User: An isoleucine on one of my target's helices is ringed by binder side chains. The target is a MarR family transcriptional regulator from Flammeovirgaceae, and the binder is a 71-residue minibinder.

Target: MEIEKLLFEVIDFISKSTKENKESVLSEDEFSKLTINQYYYLDLIDRLGKPTFTELAEVLQITKPSVSAIVNKLVDKGYIIKVQSEDDQRSYNLHVTDKGKTIIEAENKIYRAFALHIRNTLNENELTNFSIILEKILKNLPR

Starting binder: MSESSRKIRYVKALFEFLVRLLGPGIPKETVDQFKAEIRIIREKFGDKLTPEERKDLDQAERNVEDYIPAP

Modelled complex:
Amino acid sequence: MEIEKLLFEVIDFISKSTKENKESVLSEDEFSKLTINQYYYLDLIDRLGKPTFTELAEVLQITKPSVSAIVNKLVDKGYIIKVQSEDDQRSYNLHVTDKGKTIIEAENKIYRAFALHIRNTLNENELTNFSIILEKILKNLPR
Amino acid sequence: MSESSRKIRYVKALFEFLVRLLGPGIPKETVDQFKAEIRIIREKFGDKLTPEERKDLDQAERNVEDYIPAP
């Protein structure tokens, strides 16, 4: 069986499941207006734990104006708020709102359910090997 | 499932996957290929798309147009 076909089937299943779950927690208009790139930034900001614009730009290796463009869209939609940094009044920390956390949790729930399915399908040896293979792939992704 | 639905699902799901894996690191040539594929689907199926298919294709297009690559 071709790896390309298997990858598409997995990707398609996750994409469909994620869409259905997000639609259950958001209005159709709210869901349809959030792009995958905006979601990626939202999720990254949450994982970094209230980063500054500079920290986010450094992690992504993109310019601060490019970061600002995406972040400002997330602020306008109510997913992020900017909080002036206590250490530097010219700097802002980026906080994920409750609205933003709801979307992130909706997607995380699908990934946790899929991980549980994998654990229930594979024996311990298979699961160990699968994890090693995934780590190898992740370490070798182009930057 | 119709040909149009399959093509739209493929394009949308694959680009979303690449953004999750690579963030801003998707090569420009790859992004341009997705833009071209979306255009071809819209030209070939245009008025024949169901409302759901049009919604999905529009989302796929927004995803690609909103994408900011690393320099």
């Amino acid at each position: 069986m071709e790896i390309e076909k298997l990858l598409f089937e997995v990707i398609d299943f996750i994409s469909k499941s994620t869409k259905e779950n997000k639609e259950s927690v958001l209005s159709e208009d709210e869901f349809s207006k959030l792009t995958i790139n905006q979601y990626y930034y939202l999720d990254l900001i949450d994982r970094l734990g209230k980063p500054t614009f500079t920290e986010l730009a450094e992690v992504l290796q993109i310019t601060k104006p490019s970061v600002s463009a995406i972040v400002n869209k997330l602020v306008d939609k109510g997913y992020i708020i900017k909080v002036q940094s206590e250490d530097d009044q010219r700097s802002y920390n980026l906080h994920v709102t409750d609205k933003g956390k709801t979307i992130i949790e909706a997607e995380n729930k699908i990934y946790r359910a899929f991980a549980l399915h994998i654990r229930n399908t594979l024996n311990e040896n298979e699961l160990t090997n699968f994890s090693i293979i995934l780590e190898k792939i992740l370490k070798n992704l182009p930057r | 499932m119709s040909e149009s639905s399959r093509k739209i699902r493929y394009v949308k799901a694959l680009f979303e996957f690449l953004v999750r894996l690579l963030g801003p690191g998707i090569p420009k040539e790859t992004v341009d290929q997705f833009k071209a594929e979306i255009r071809i689907i819209r030209e070939k199926f245009g008025d024949k798309l169901t409302p759901e298919e049009r919604k999905d294709l529009d989302q796929a297009e927004r995803n690609v147009e909103d994408y900011i690559p690393a320099p």

Model: That is target I36, which meets the binder's first and third helices. All structures and binding changes here are computed, not measured. Each mutant is compared with its parent, the best design so far.

User: Binder E16 hydrogen-bonds to target S15 and rests on I36, while binder V19 contacts target I36 and Y40. Do E16L and V19I make the binder less sticky?

Model: Yes, far less, by prediction. No reliable pose emerges. Leucine cannot make glutamate's hydrogen bond, but either substitution could be responsible.

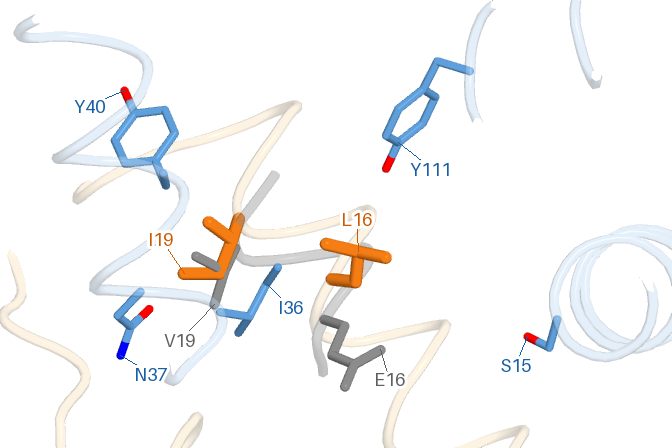
E16L and V19I near target S15, I36 and Y40, with old side chains gray, new ones orange and target residues blue. In every panel, a dashed line is a polar contact in that particular model; the text follows the consensus of the predictions, so the two can differ.

User: Binder R6 has no steady contact, and L14 grazes target I11. Would R6Y with L14I be a step backward?

Model: No, a predicted step forward, and this mutant becomes the parent. Both new side chains pack against target F8. Covering that hydrophobic ring probably helps, though the credit cannot be divided.

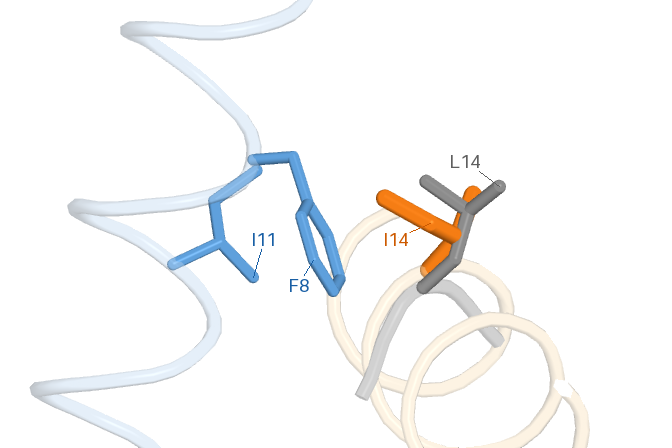
L14I with target F8 and I11.

User: Binder R9 forms a salt bridge with target D12 near K16, and binder P71 brushes target Q61. Do R9K and P71I weaken binding?

Model: Yes, in the model they do. K9 keeps the bridge and reaches target F8, while I71 bonds backbone to backbone with target Q61 and contacts I62 and T63. Binder P24 shifts from target I62 to Y40. These contacts don't explain the decline.

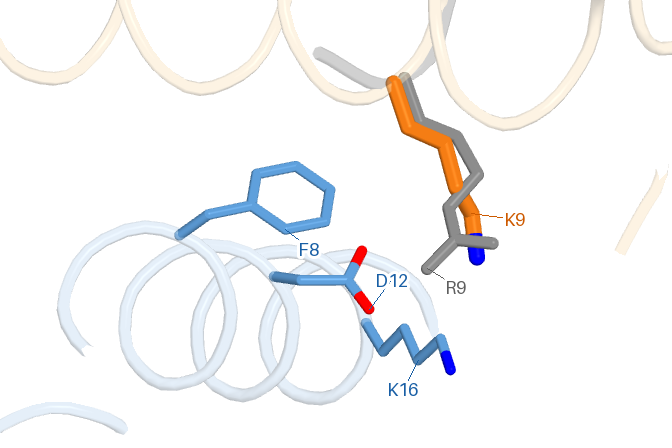
R9K with target F8, D12 and K16.

User: Binder L22 hardly meets target P142. Claim: the L22R mutant and its parent bind about equally. True or false?

Model: False; it is predicted to bind better and becomes the parent. Arginine hydrogen-bonds to the backbone of target P142, so a long polar side chain seems to suit the target's tail.

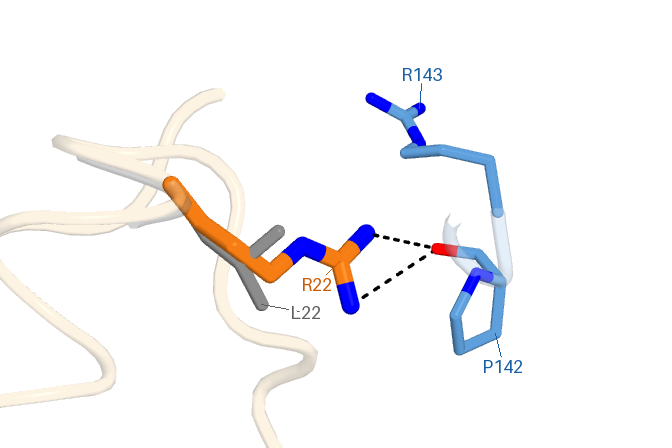
L22R with target P142 and R143.

User: Does R22P, replacing that hydrogen-bonding arginine, make the binder less sticky?

Model: Yes, much less in the model. Proline only skims target L141, the bond is gone, and binder R20 and L21 lose their packing on target I36 and L141. Proline may also distort the first helix.

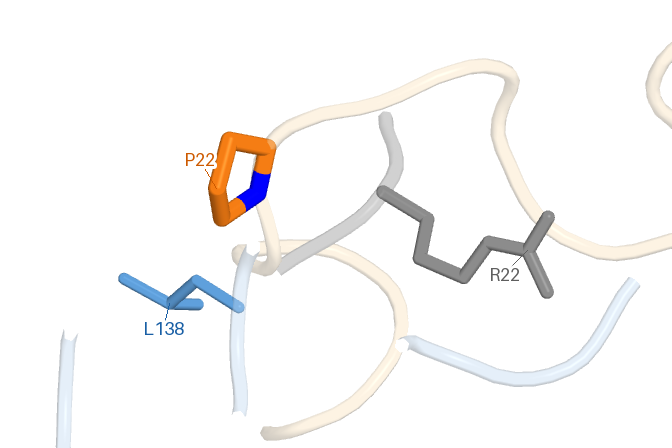
R22P near target L138, with the old binder laid onto the new pose.

User: In the binder's loops, P24 lies against target L60 and I62, and Y67 grazes target N37. Would P24A with Y67A be a setback?

Model: Yes, predicted binding worsens. A24 only brushes its target neighbors, and A67 still grazes N37. Losing proline's hydrophobic contact and stiffness is a plausible cause, but Y67A may contribute.

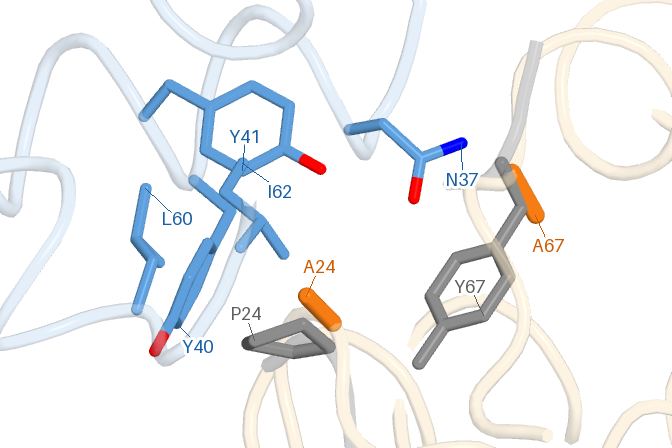
P24A and Y67A with target N37, L60 and I62.

User: Binder Y10 packs against target F8 and hydrogen-bonds to E4. Does Y10L weaken binding?

Model: Yes, sharply, according to the prediction. Leucine still meets F8 but loses the bond to E4. It probably makes a poor stand-in for a broad ring with a polar tip.

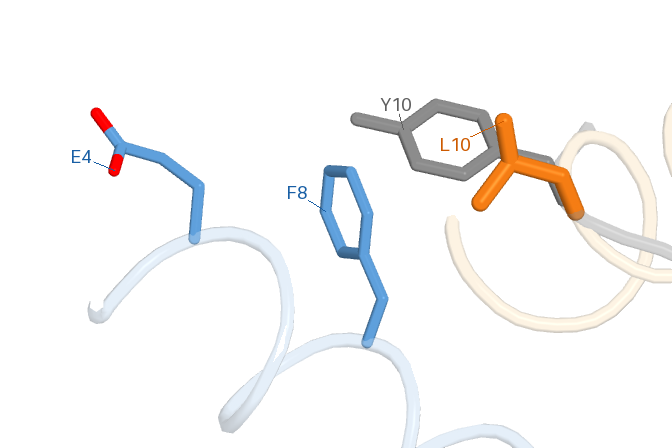
Y10L with target E4 and F8.

User: Binder D56 forms a salt bridge with target K19, and binder I68 rests on target I70. Claim: D56H with I68F leaves binding about equal. True or false?

Model: False; modelled binding is far worse. F68 adds target N37 and Y41, but H56 scarcely reaches K19, and binder K55 loses its bridge to target E28. Lost charge pairing or the bulkier ring could be to blame.

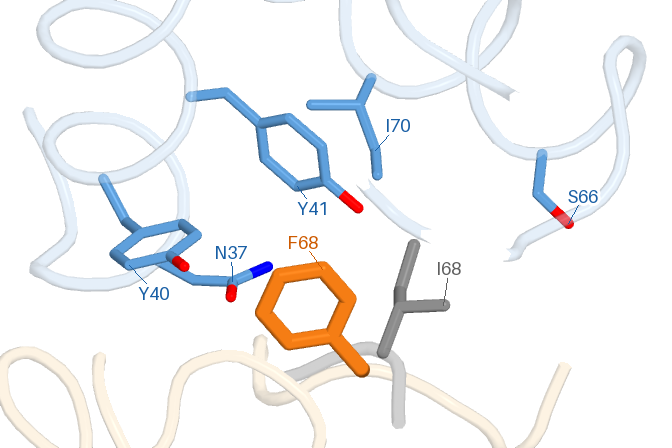
I68F with target N37, Y41 and I70.

User: Binder R20 lies on target I36 and pairs with E107, despite the like charge of K22 nearby. Is the R20T mutant less sticky?

Model: Yes, the predicted loss is large. Threonine barely reaches target I36 and Y40, and the salt bridge disappears. Arginine's length and charge apparently outweigh any repulsion.

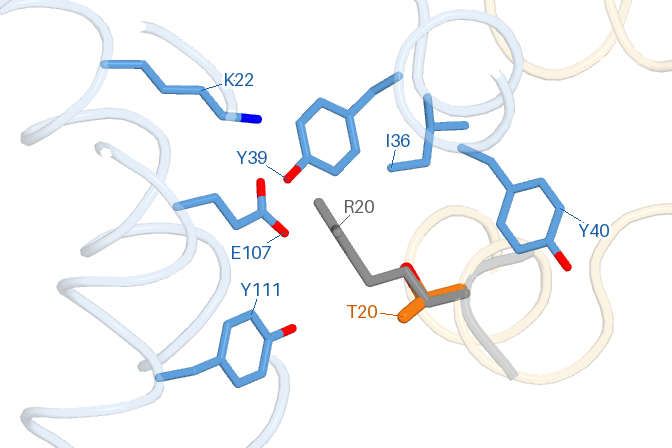
R20T with target K22, I36, Y40 and E107.

User: Binder F17 sits against target I11. Would F17R be a step backward?

Model: Yes, a big one in the model. Arginine hydrogen-bonds to target Y111 but abandons I11, and binder E16 loses its bond to target S15. This spot seems to need hydrophobic packing.

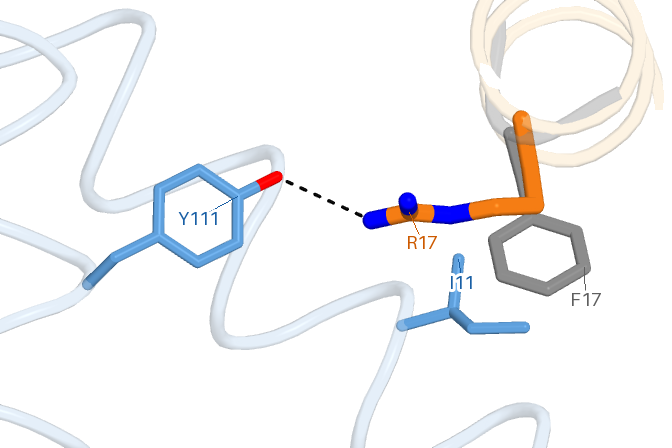
F17R with target I11 and Y111.

User: Binder K12 just brushes target S15. Does K12Y weaken binding?

Model: No, it is predicted to strengthen it, making this the parent. Tyrosine only grazes target S15, K19 and F31, but binder R9 and A13 now pack on target D12, and R9 bonds to S15. The benefit may come from reseating the helix or removing a positive charge near target K19.

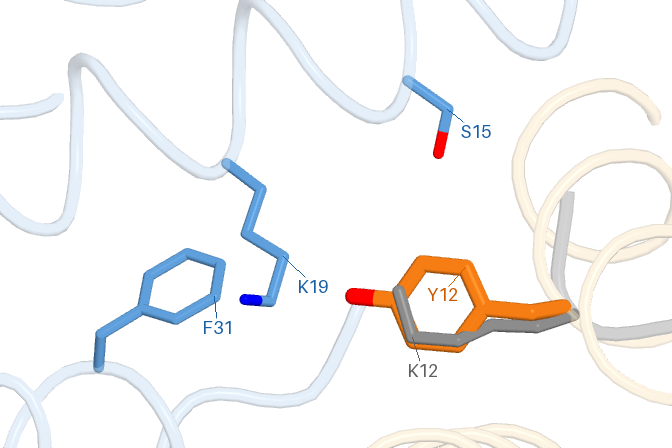
K12Y with target S15, K19 and F31.

User: Binder V19 contacts target I36 and Y40, and binder G23 skims Y40. Claim: V19P with G23F binds about as well as the parent. True or false?

Model: False; it is predicted to bind far worse, with no trustworthy pose. Proline could disrupt the helix, or phenylalanine could crowd the loop.

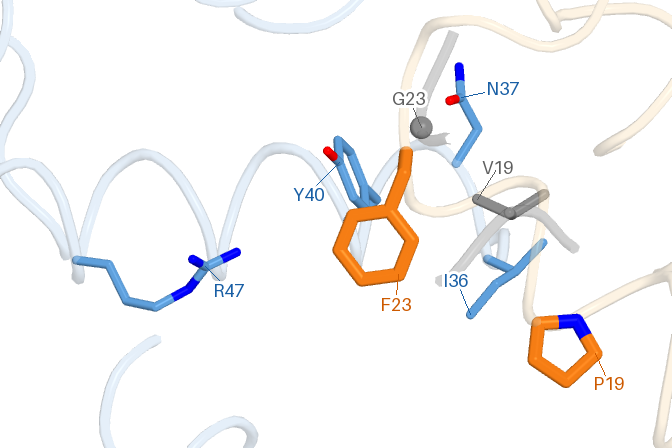
V19P and G23F near target I36, Y40 and R47, with the mutant laid onto the earlier design's pose.

User: Does G23A alone, at that glycine beside target Y40, reduce stickiness?

Model: Yes, the model says so. Alanine packs on Y40 and bonds to it through its backbone, but binder R20 and P71 lose their packing on target I36 and I62. The turn may need glycine's flexibility.

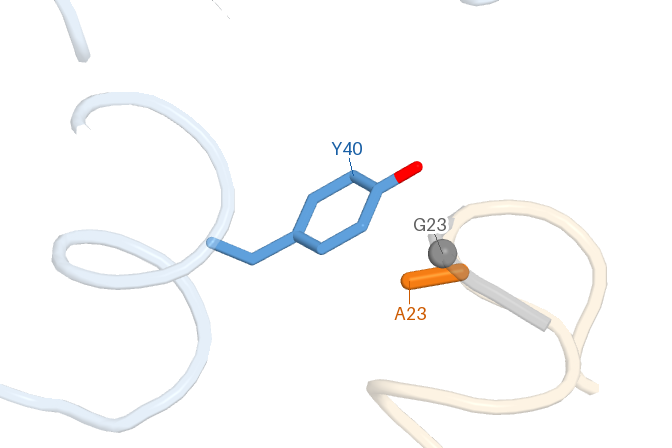
G23A with target Y40.

User: Would V19N, replacing the valine against target I36 and Y40, be a step backward?

Model: Yes, computed binding worsens. Asparagine keeps I36 but trades Y40 for target N37. A polar amide likely fits this hydrophobic patch less well.

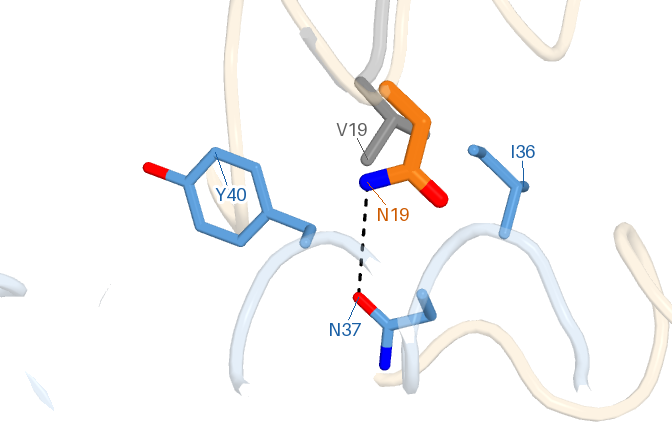
V19N with target I36, N37 and Y40.

User: In the current parent, binder D56 only grazes target K19. Does D56Y weaken binding?

Model: No, predicted binding looks unaffected, so the parent stays. Tyrosine packs against K19, perhaps offsetting the loss of binder R9's bond to target S15 and A13's contact with target D12.

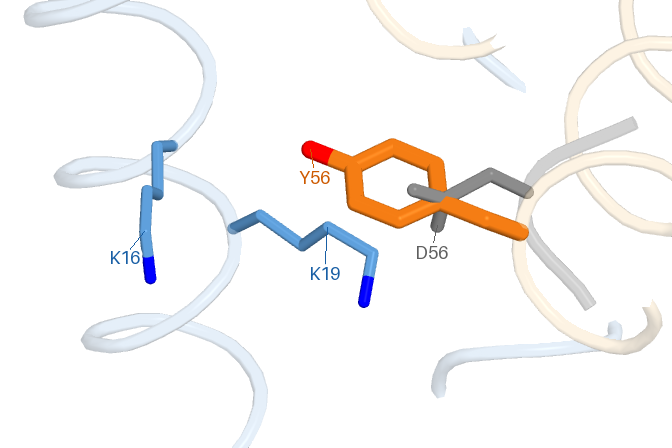
D56Y with target K16 and K19.

User: Binder N63 rests on target I36 and hydrogen-bonds to its backbone. Claim: the N63Y mutant binds about equally. True or false?

Model: False; the prediction is far worse. Tyrosine contacts target T35 and I36 but loses the backbone bond, which a compact amide seems better placed to make.

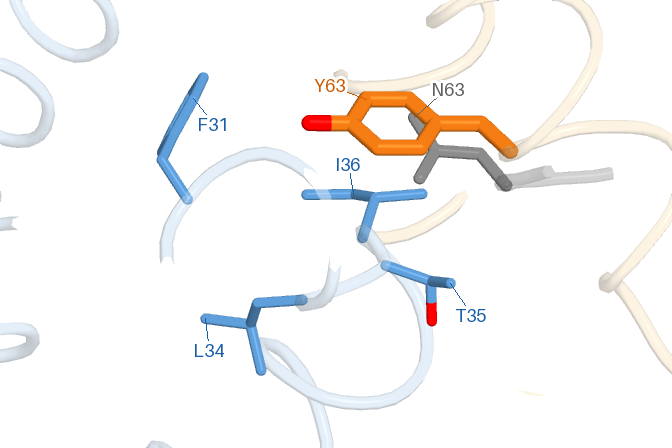
N63Y with target L34, T35 and I36.

User: Binder Y10 now packs on target F8 without bonding to E4. Does Y10F make the binder less sticky?

Model: Yes, by prediction, though less drastically than leucine did in an earlier parent. The ring still meets F8. Both ring and hydroxyl seem to matter, although these contacts don't explain the hydroxyl's role.

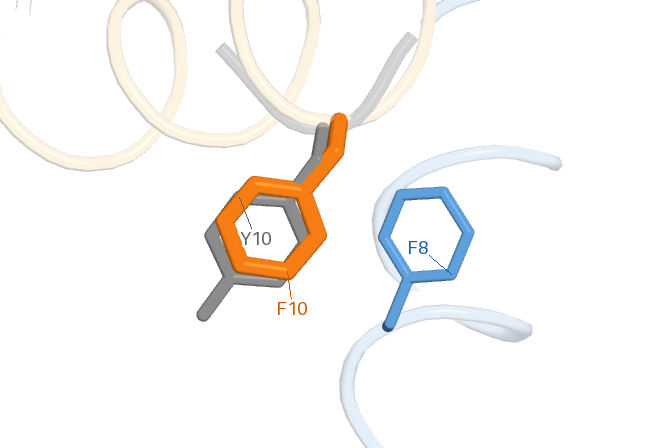
Y10F with target F8.

User: Binder E16 bonds to target S15 and rests on I36. Would E16D be a step backward?

Model: Yes, a large predicted one. Aspartate keeps both contacts, but binder F15 leaves target I36, and binder R9 loses its S15 bond and D12 packing. The shorter side chain may pull the helix out of position, and aspartate also favors helices less.

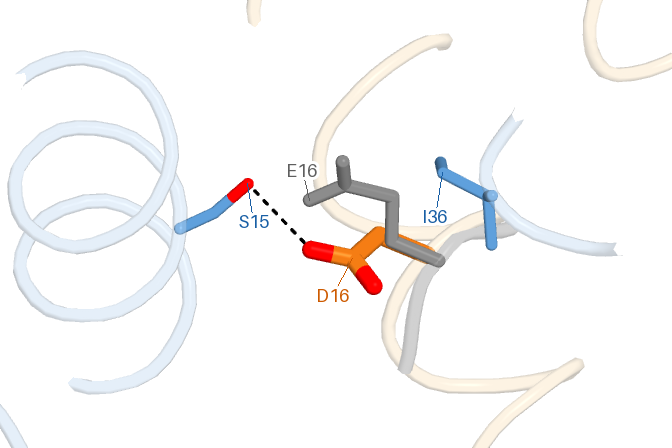
E16D with target S15 and I36.

User: Which design is best overall?

Model: The one carrying R6Y, K12Y, L14I and L22R. It is predicted to bind far better than the start, with a confidently modelled interface.

Final binder: MSESSYKIRYVYAIFEFLVRLRGPGIPKETVDQFKAEIRIIREKFGDKLTPEERKDLDQAERNVEDYIPAP

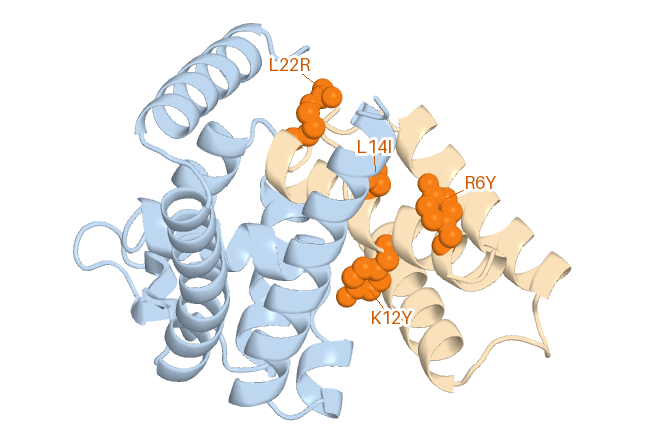
The final complex, with the target pale blue, the binder pale orange and side chains that differ from the start as orange spheres.

User: What does this target want from a binder?

Model: The predictions favor hydrophobic cover for target F8 and I11, supplied by binder Y10 and F17 along with the jointly introduced Y6 and I14. Around target I36, they favor valine at binder position 19 and polar side chains of the right length: E16 to reach target S15, R20 to pair with target E107, and N63 to bond to the I36 backbone.

At the edges, they favor binder R22 for the backbone of the target's tail, tyrosine over lysine at 12, and glycine at 23. Binder P24 may help by covering target L60 and I62, while position 56 accepts aspartate or tyrosine.

They disfavor proline in the first helix, shorter side chains at 16 and 20, polar replacements at 17 and 19, and a bulky ring at 63. An added contact is no guarantee of better predicted binding, especially when neighboring residues lose theirs.